# Side-chain requirements at a nanobody interface with a SUMO-like domain

The target is a Rad60/SUMO-like domain-containing protein from Paramecium.

Target sequence: MSIKEIPIILVCKQKEKTYNVQVNIESSIEDLIIELHPLLQPGNQQQIVLHFGNMILNSKKQFKDYNIVKGSIIDIIIYTHGGIFLN

Starting nanobody, numbered sequentially along the chain: QVQLQESGGGLVQAGGSLRLSCAASGSVTSSDAMGWYRQAPGKQREFVAISYKGRTKYAGSVKGRFTISRDNAKNTVYLQMNSLEPEDTAVYYCNVFNVYSNYWGQGTQVTVSA

Predicted complex (target, then binder):
């Protein structure tokens, strides 16, 4: 494990699932969301979003852009769009 | 909006091959993930294959037999299915997604007879 990789815990309360993963702090939030898609299989008009405490993690940013450290708990939230956000 | 049209399903004998296609209309980019899932009767929908930013990933049960490819100019994803087994019988769904949007097709039936 490189110095740039840290273990974090992902929790999806909606699906009653918890994942223990290693992330490269220079990897994007988007890359993790894409990897979660096959596991969570959101429906039409649903979006996977990651929360760290009260913060919504921006998909275009990297883990190192946040104060995420070894053992941090990240919440997986599946939001349902009202149709307007599909465009 | 994105609309998906699957085609290429049908009946085939074990050991045979089929090629599925899924054409996406609307706002789809090369950065979108495109993939295939399947659902057999009485089972949960399961992952088959995904193509994302030049990378591919397969479910273990299909690796080596199925190949995903895509034509970004046509916004079309393909699933080449070789060495088909009766256990591959399912409705196959196209899926196109990114971090904001997720779309499922209507599905195409694949039936593999012994």
């Amino acid at each position: 494990m490189s110095i740039k990789e840290i273990p974090i815990i992902l929790v999806c309360k909606q699906k009653e699932k918890t994942y223990n993963v290693q992330v490269n702090i220079e990897s994007s939030i988007e890359d993790l969301i894409i990897e979660l898609h096959p596991l969570l299989q959101p429906g039409n008009q649903q979006q996977i979003v990651l929360h760290f405490g009260n913060m919504i993690l921006n998909s275009k940013k990297q883990f190192k852009d946040y104060n995420i450290v070894k053992g941090s708990i990240i919440d997986i939230i599946i939001y349902t769009h009202g149709g307007i956000f599909l465009n | 909006q994105v609309q998906l049209q699957e085609s290429g399903g049908g009946l085939v004998q074990a050991g045979g091959s089929l090629r599925l296609s899924c054409a996406a209309s609307g706002s789809v980019t090369s950065s979108d993930a495109m993939g295939w899932y399947r659902q057999a009767p009485g089972k949960q929908r399961e992952f088959v294959a995904i193509s994302y930013k030049g990378r591919t990933k397969y479910a273990g049960s299909v690796k080596g037999r199925f190949t995903i490819s895509r034509d970004n100019a046509k916004n079309t994803v393909y699933l080449q299915m070789n060495s088909l087994e009766p256990e591959d019988t399912a409705v196959y769904y196209c899926n196109v997604f990114n971090v904001y949007s997720n779309y499922w097709g209507q599905g195409t039936q694949v039936t593999v007879s012994a």

All structures and binding changes described here come from computation, and none has been observed experimentally.

## CDR3 and its CDR2 neighbours

The first step combines N98S and N102F in CDR3, and computed binding goes down sharply. In the starting template, Asn98 only grazes the target's Ile34, whereas Asn102 lies against its His37 and Pro42 and hydrogen-bonds to the backbone of Pro42 and Gly43. Phenylalanine cannot form those side-chain bonds, but the variant has no reliable pose in which to test this explanation.

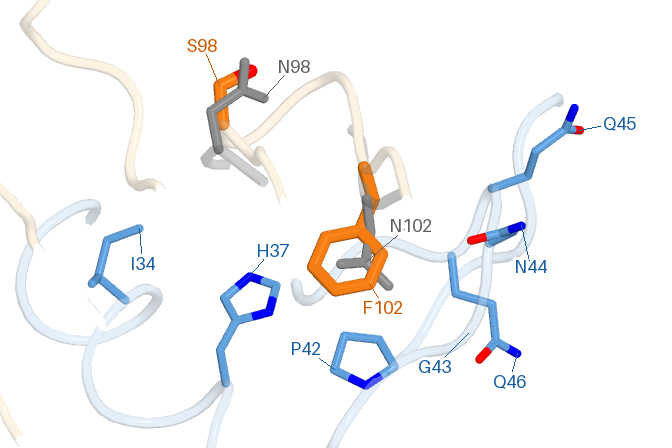
N102F and N98S near the target's Ile34, His37 and Pro42, with old side chains gray, new ones orange and target residues blue. Each close-up shows one of several predicted models, with close polar atoms joined by dashes; some don't hold up in repeat predictions, and the text doesn't count them.

With Y52K in CDR2 and N102W, predicted affinity is also far lower. Tyr52 had hydrogen-bonded to the target's Glu30 and rested on its Ile34. Again the placement is uncertain, although both variants suggest that position 102 has little room for a ring.

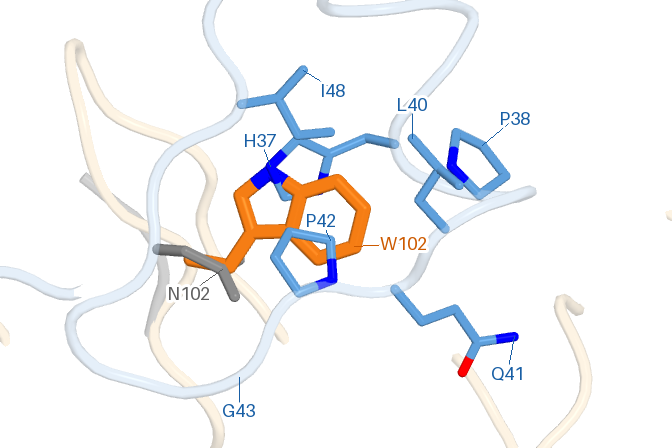
N102W, laid onto the earlier design's pose, near the target's His37, Pro38 and Pro42.

The pair R55S (CDR2) and S101G (CDR3) is predicted to bind worse. Neither original residue holds a steady contact, and Gly101 only brushes the target's His81. Elsewhere, the binder's Tyr52 and Lys53 lose their bonds to the target's Glu30 and framework Arg45 loses a hydrogen bond to its Gln41, so the cost may be indirect.

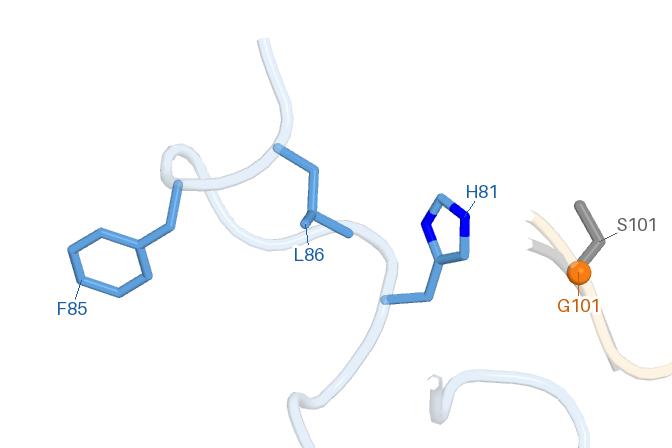
S101G with the target's His81, Phe85 and Leu86.

Computed binding goes up with S101N and N102S, and this variant becomes the template. Asn101 lightly touches the target's Gln46 and His81. Ser102 gives up the contacts with His37 and Gly43 but still packs on Pro42 and bonds to its backbone, while the binder's Lys57 loses a salt bridge to the target's Glu35. A smaller polar residue may fit this loop more easily, though the mutations cannot be credited separately.

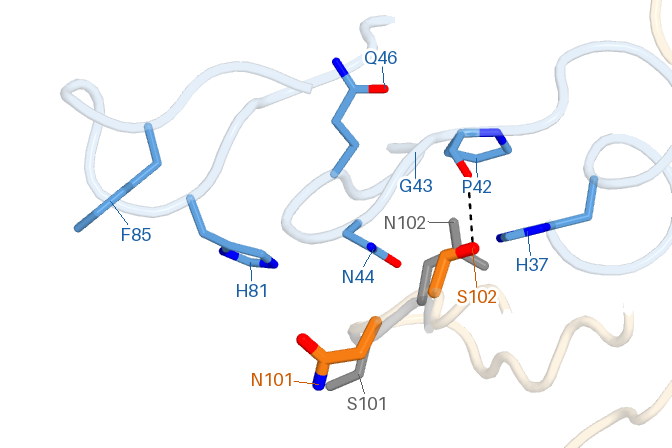
N102S and S101N near the target's His37, Pro42, Gln46 and His81.

## Contacts along the target helix

Combining F97R and V99M in CDR3 makes predicted affinity much lower. Arg97 retains phenylalanine's contacts with the target's Ile34 and His37, even adding a hydrogen bond to the histidine, but brings charge against a hydrophobic side chain. Met99 occupies valine's site among the target's Glu30, Ile33 and Ser59 without the backbone bond to Gln47. The binder's Arg45 also loses its bonds to the target's Gln41.

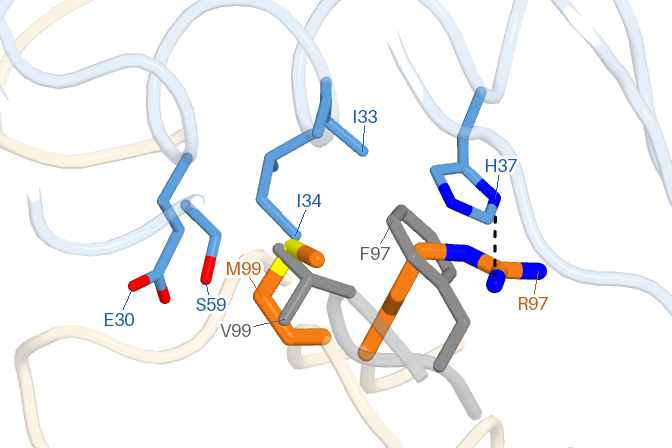
V99M and F97R beside the target's Glu30, Ile33, Ile34, His37 and Ser59.

The variant carrying F97L and Y103F is predicted to bind far worse. Leu97 still meets the target's Ile34 and His37, and Phe103, like the tyrosine, hardly reaches its Asn44. However, the binder's Tyr52 and Lys53 shift from the target's Glu30 to Asp31, and Ser102 loses its bond to Pro42. The flat ring at 97 may help set the binder's position.

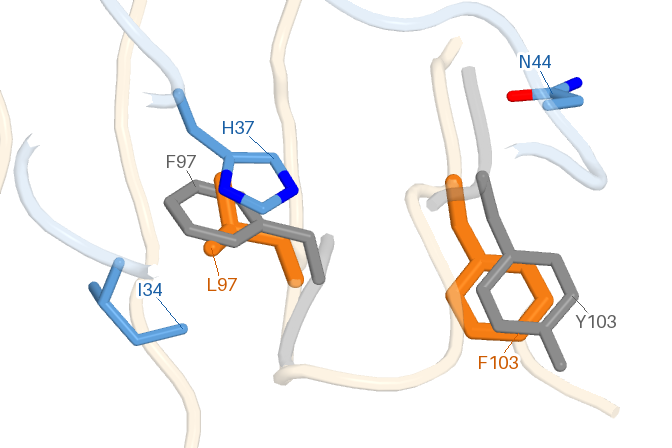
F97L and Y103F with the target's Ile34, His37 and Asn44.

When Y52W accompanies Y103F, predicted affinity is higher, and both mutations enter the template. Trp52 trades the hydrogen bond to the target's Glu30 for broader packing across Glu30, Asp31 and Ile34. Phe103 and Asn101 now rest on the target's Gln45. Since Y103F appears in both this step and the preceding one, F97L is the likelier cause of that earlier loss.

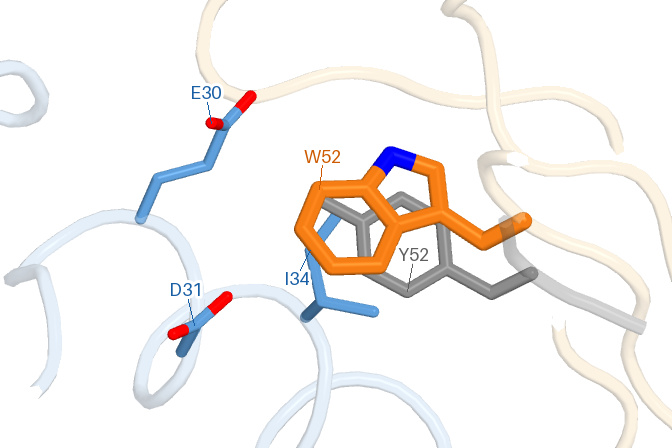
Y52W against the target's Glu30, Asp31 and Ile34.

F97I alone sends computed binding down steeply. Isoleucine keeps the contact with the target's His37 but loses Ile34. The binder's Lys53 moves from Glu30 to Asp31, and Asn101 and Ser102 lose contacts with the target's Gln45. Hydrophobicity alone therefore seems insufficient at 97, where the aromatic shape appears to matter.

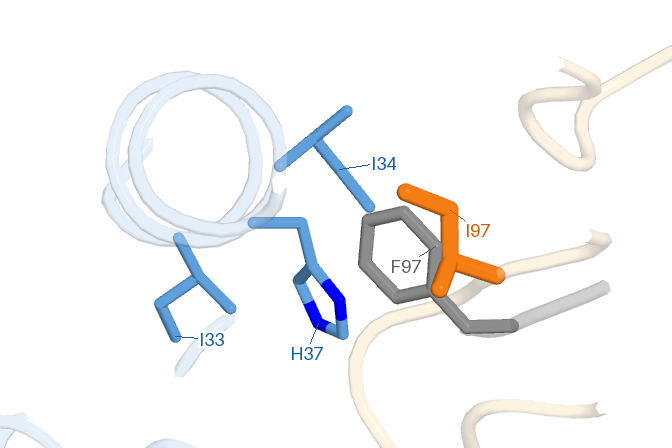
F97I near the target's Ile33, Ile34 and His37.

Predicted affinity is much lower for N101R with S102A. In the current template, Ser102 hydrogen-bonds to the target's His37 and Pro42 and pairs its backbone with Gln45 and Gln46. Alanine, lacking the hydroxyl, keeps only the backbone bond to Gln45, which Arg101 merely skims. Small size is probably not enough at 102, although the arginine may share the cost.

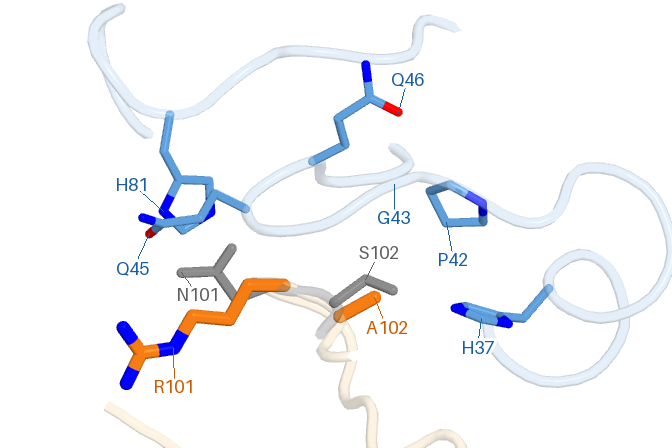
S102A and N101R near the target's His37, Pro42, Gln45 and Gln46.

The single CDR2 mutation K53N is predicted to bind worse. Lysine forms a salt bridge with the target's Glu30, whereas the shorter, neutral asparagine finds no lasting partner. With no other contact changing, the result argues for a positive charge facing this acidic part of the helix.

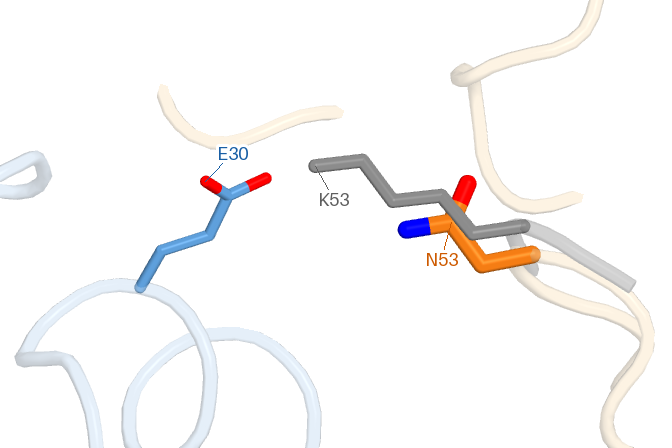
K53N beside the target's Glu30.

With I50Y, also in CDR2, computed binding goes up, and the mutation is carried into the template. Isoleucine scarcely reaches the target's Ile34, while tyrosine packs on both Ile34 and Pro38. The longer aromatic side chain apparently covers a hydrophobic stretch of the helix without disturbing other contacts.

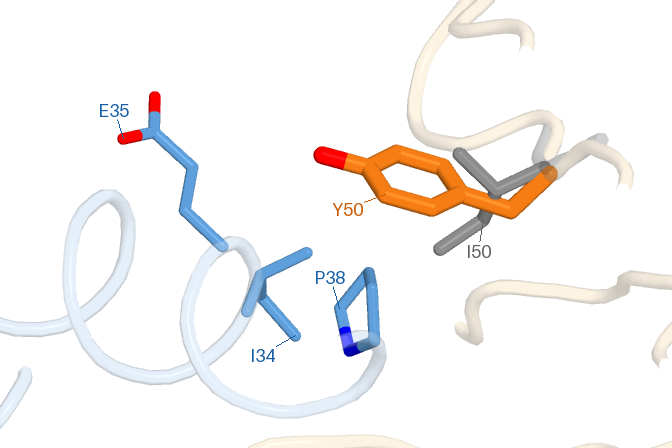
I50Y with the target's Ile34, Glu35 and Pro38.

Y50L together with N101Y is predicted to bind worse than this new template. Leu50 returns to a glancing contact with the target's Ile34, consistent with a need for the ring's reach. Tyr101 loses asparagine's packing on the target's Gln45, and Ser102 loses its backbone bond to Gln46, so either site could contribute.

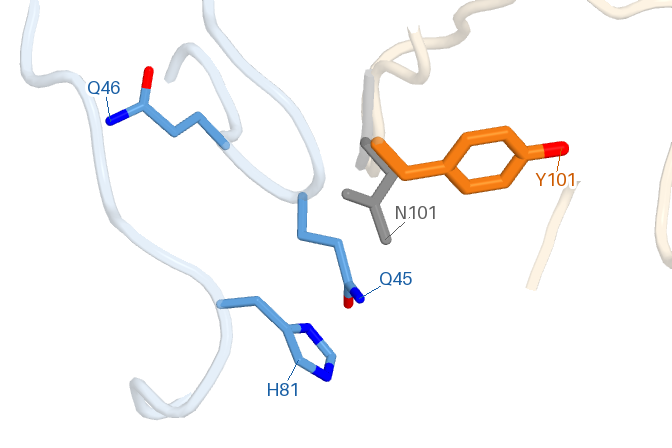
N101Y near the target's Gln45, Gln46 and His81.

For V99L alone, predicted affinity is far lower. Leucine preserves valine's packing on the target's Glu30, Ile33 and Ser59 and its backbone bond to Gln47, so the local contacts do not explain the drop. Further along CDR3, Asn101 and Ser102 lose contacts with the target's Gln45, and Ser102 no longer packs on Pro42. As may also be true of methionine, extra bulk here could displace the loop.

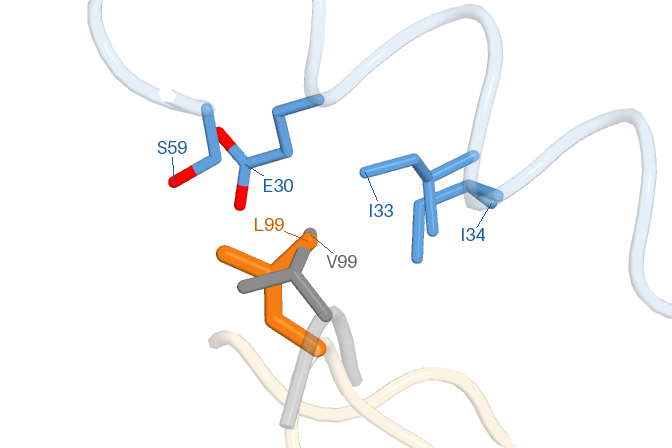
V99L among the target's Glu30, Ile33, Ile34 and Ser59.

## CDR3 against the target loop and strand

Computed binding goes down markedly with F97L and F103T. Leu97 again keeps its contacts with the target's Ile34 and His37, but Thr103 cannot reproduce the ring's packing on Gln45. Ser102 loses its backbone bond to the target's Gln46, and framework Trp104 stops packing on Asn44. Both mutations remove aromatic surface, and their effects are not separable.

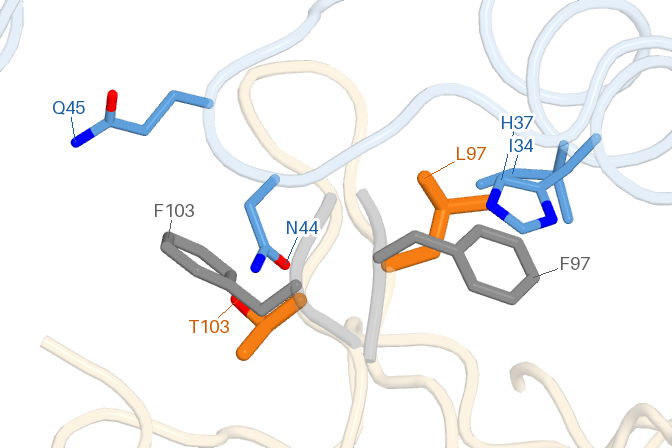
F97L and F103T near the target's Ile34, His37, Asn44 and Gln45.

The combination of S102L and F103N is predicted to bind much worse. Leu102 has none of serine's hydrogen bonds and only skims the target's His37 to Asn44 region, while Asn103 loses the contact with Gln45. The binder's Trp104 also loses its packing on the target's Gln41 and its bond to Pro42, suggesting that this whole segment seats less closely.

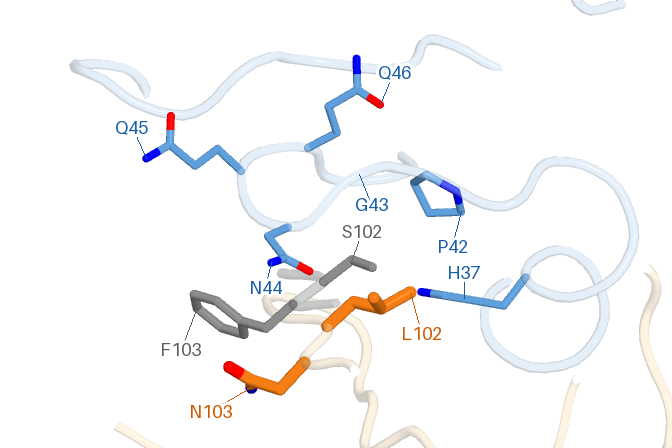
S102L and F103N beside the target's His37 and Pro42 to Gln46.

Predicted affinity is lower with R55L and N101D. In this template Arg55 forms a salt bridge with the target's Asp31, which leucine cannot replace. Asp101 stops packing on the target's Gln45, and Ser102 loses its backbone bond to Gln46. Both mutations also make the binder more negative, which may suit the acidic helix poorly.

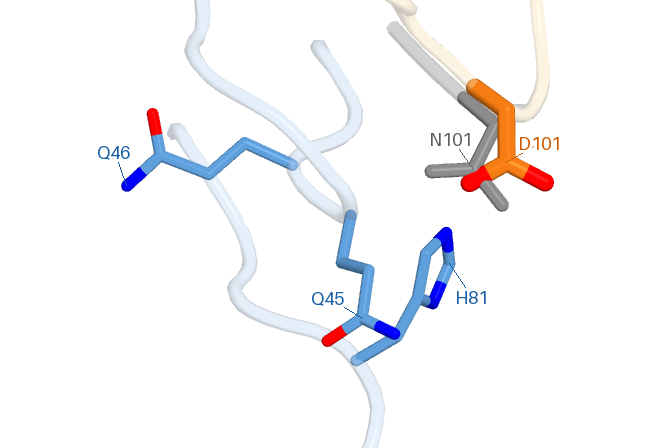
N101D near the target's Gln45, Gln46 and His81.

## CDR2 at the acidic patch, with accompanying CDR3 mutations

W52I paired with Y100F is predicted to bind worse. Phe100 keeps tyrosine's backbone bond to the target's His81, which needs no hydroxyl. Ile52 retains Ile34 but leaves Glu30 and Asp31 uncovered, and the binder's Arg55 loses its salt bridge to Asp31. The contacts thus point to position 52 as the likelier cause.

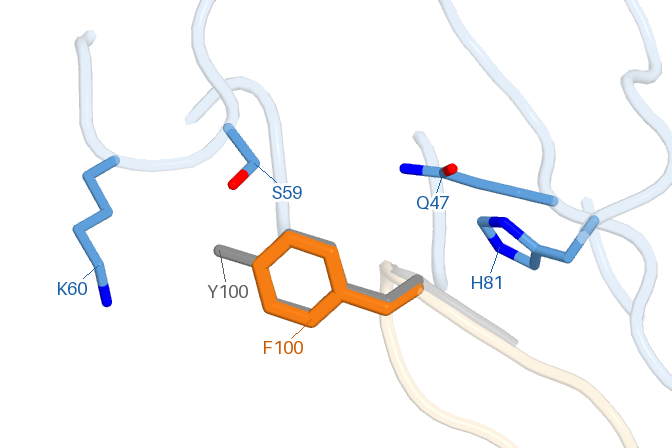
Y100F with the target's Gln47, Ser59, Lys60 and His81.

Restoring two starting residues through W52Y and S102N makes computed binding go down sharply. Tyr52 bonds to the target's Asp31 and touches Ile34 but no longer covers Glu30. Asn102 keeps the bond to Pro42 but not the backbone pairing with Gln45 and Gln46, and both neighbouring binder residues lose their packing on Gln45. Even asparagine may be too large for the closest fit at 102.

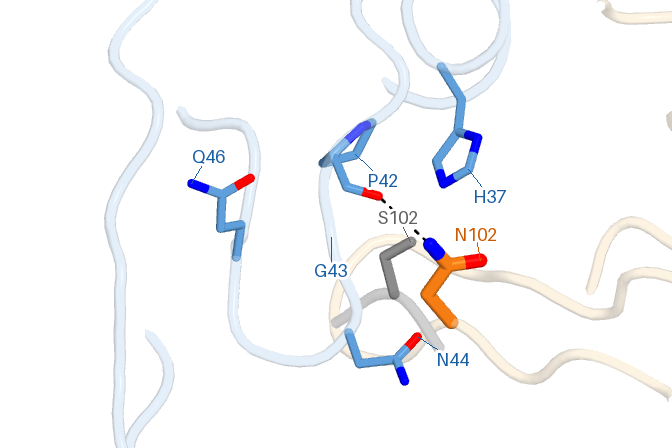
S102N near the target's His37, Pro42, Gly43, Asn44 and Gln46.

With W52G alone, predicted affinity is lower. Removing the side chain abolishes the packing on the target's Glu30, Asp31 and Ile34, and a new salt bridge from the binder's Arg55 to the target's Glu35 does not compensate. This isolates a contribution from the tryptophan, which stays in the template.

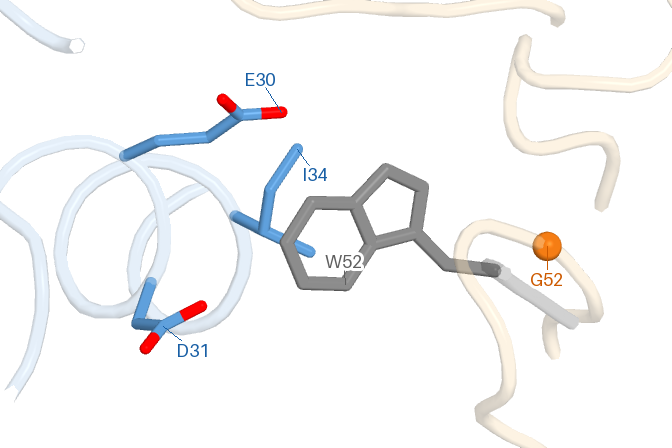
W52G beside the target's Glu30, Asp31 and Ile34.

## What the target favors

The best design carries I50Y, Y52W, S101N, N102S and Y103F. It has a confidently modelled interface and is predicted to bind far better than the starting nanobody.

Best design: QVQLQESGGGLVQAGGSLRLSCAASGSVTSSDAMGWYRQAPGKQREFVAYSWKGRTKYAGSVKGRFTISRDNAKNTVYLQMNSLEPEDTAVYYCNVFNVYNSFWGQGTQVTVSA

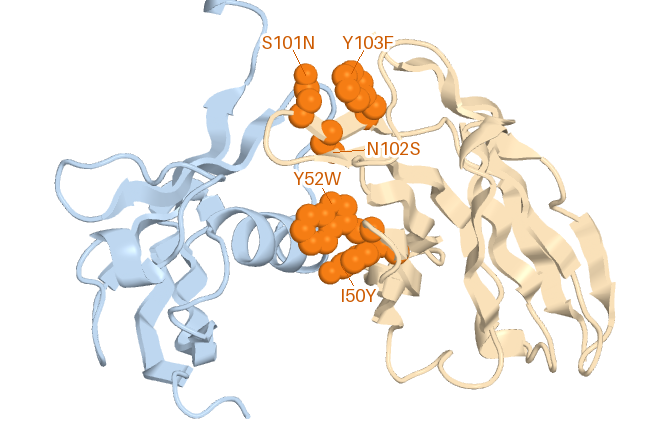
The final complex, with the target pale blue, the binder pale orange and side chains that differ from the start as orange spheres.

The predictions favor aromatic cover on the target's helix, with binder Tyr50, Trp52 and Phe97 gathered around Ile34 and extending to Asp31, His37 and Pro38. Beside them, Lys53 and Arg55 supply positive charges for the target's Glu30 and Asp31, with the clearer evidence for Lys53.

In CDR3, the predictions favor a compact valine at 99 and a small hydrogen-bonding serine at 102, which appear to let the backbone meet the target's Gln45 to Gln47. Asn101 and Phe103 flank the serine and pack on Gln45, though neither was tested alone. Framework Tyr37, Arg45, Phe47 and Trp104 contact the target's Pro38 and its Gln41 to Asn44 loop, but were never varied.

The changes to avoid, on these predictions, are loss of the rings at 50, 52 or 97, removal of the charge at 53, added bulk at 99, and bulky or nonpolar residues at 102. Even a conservative mutation that keeps its own contacts can be costly when neighbouring contacts give way.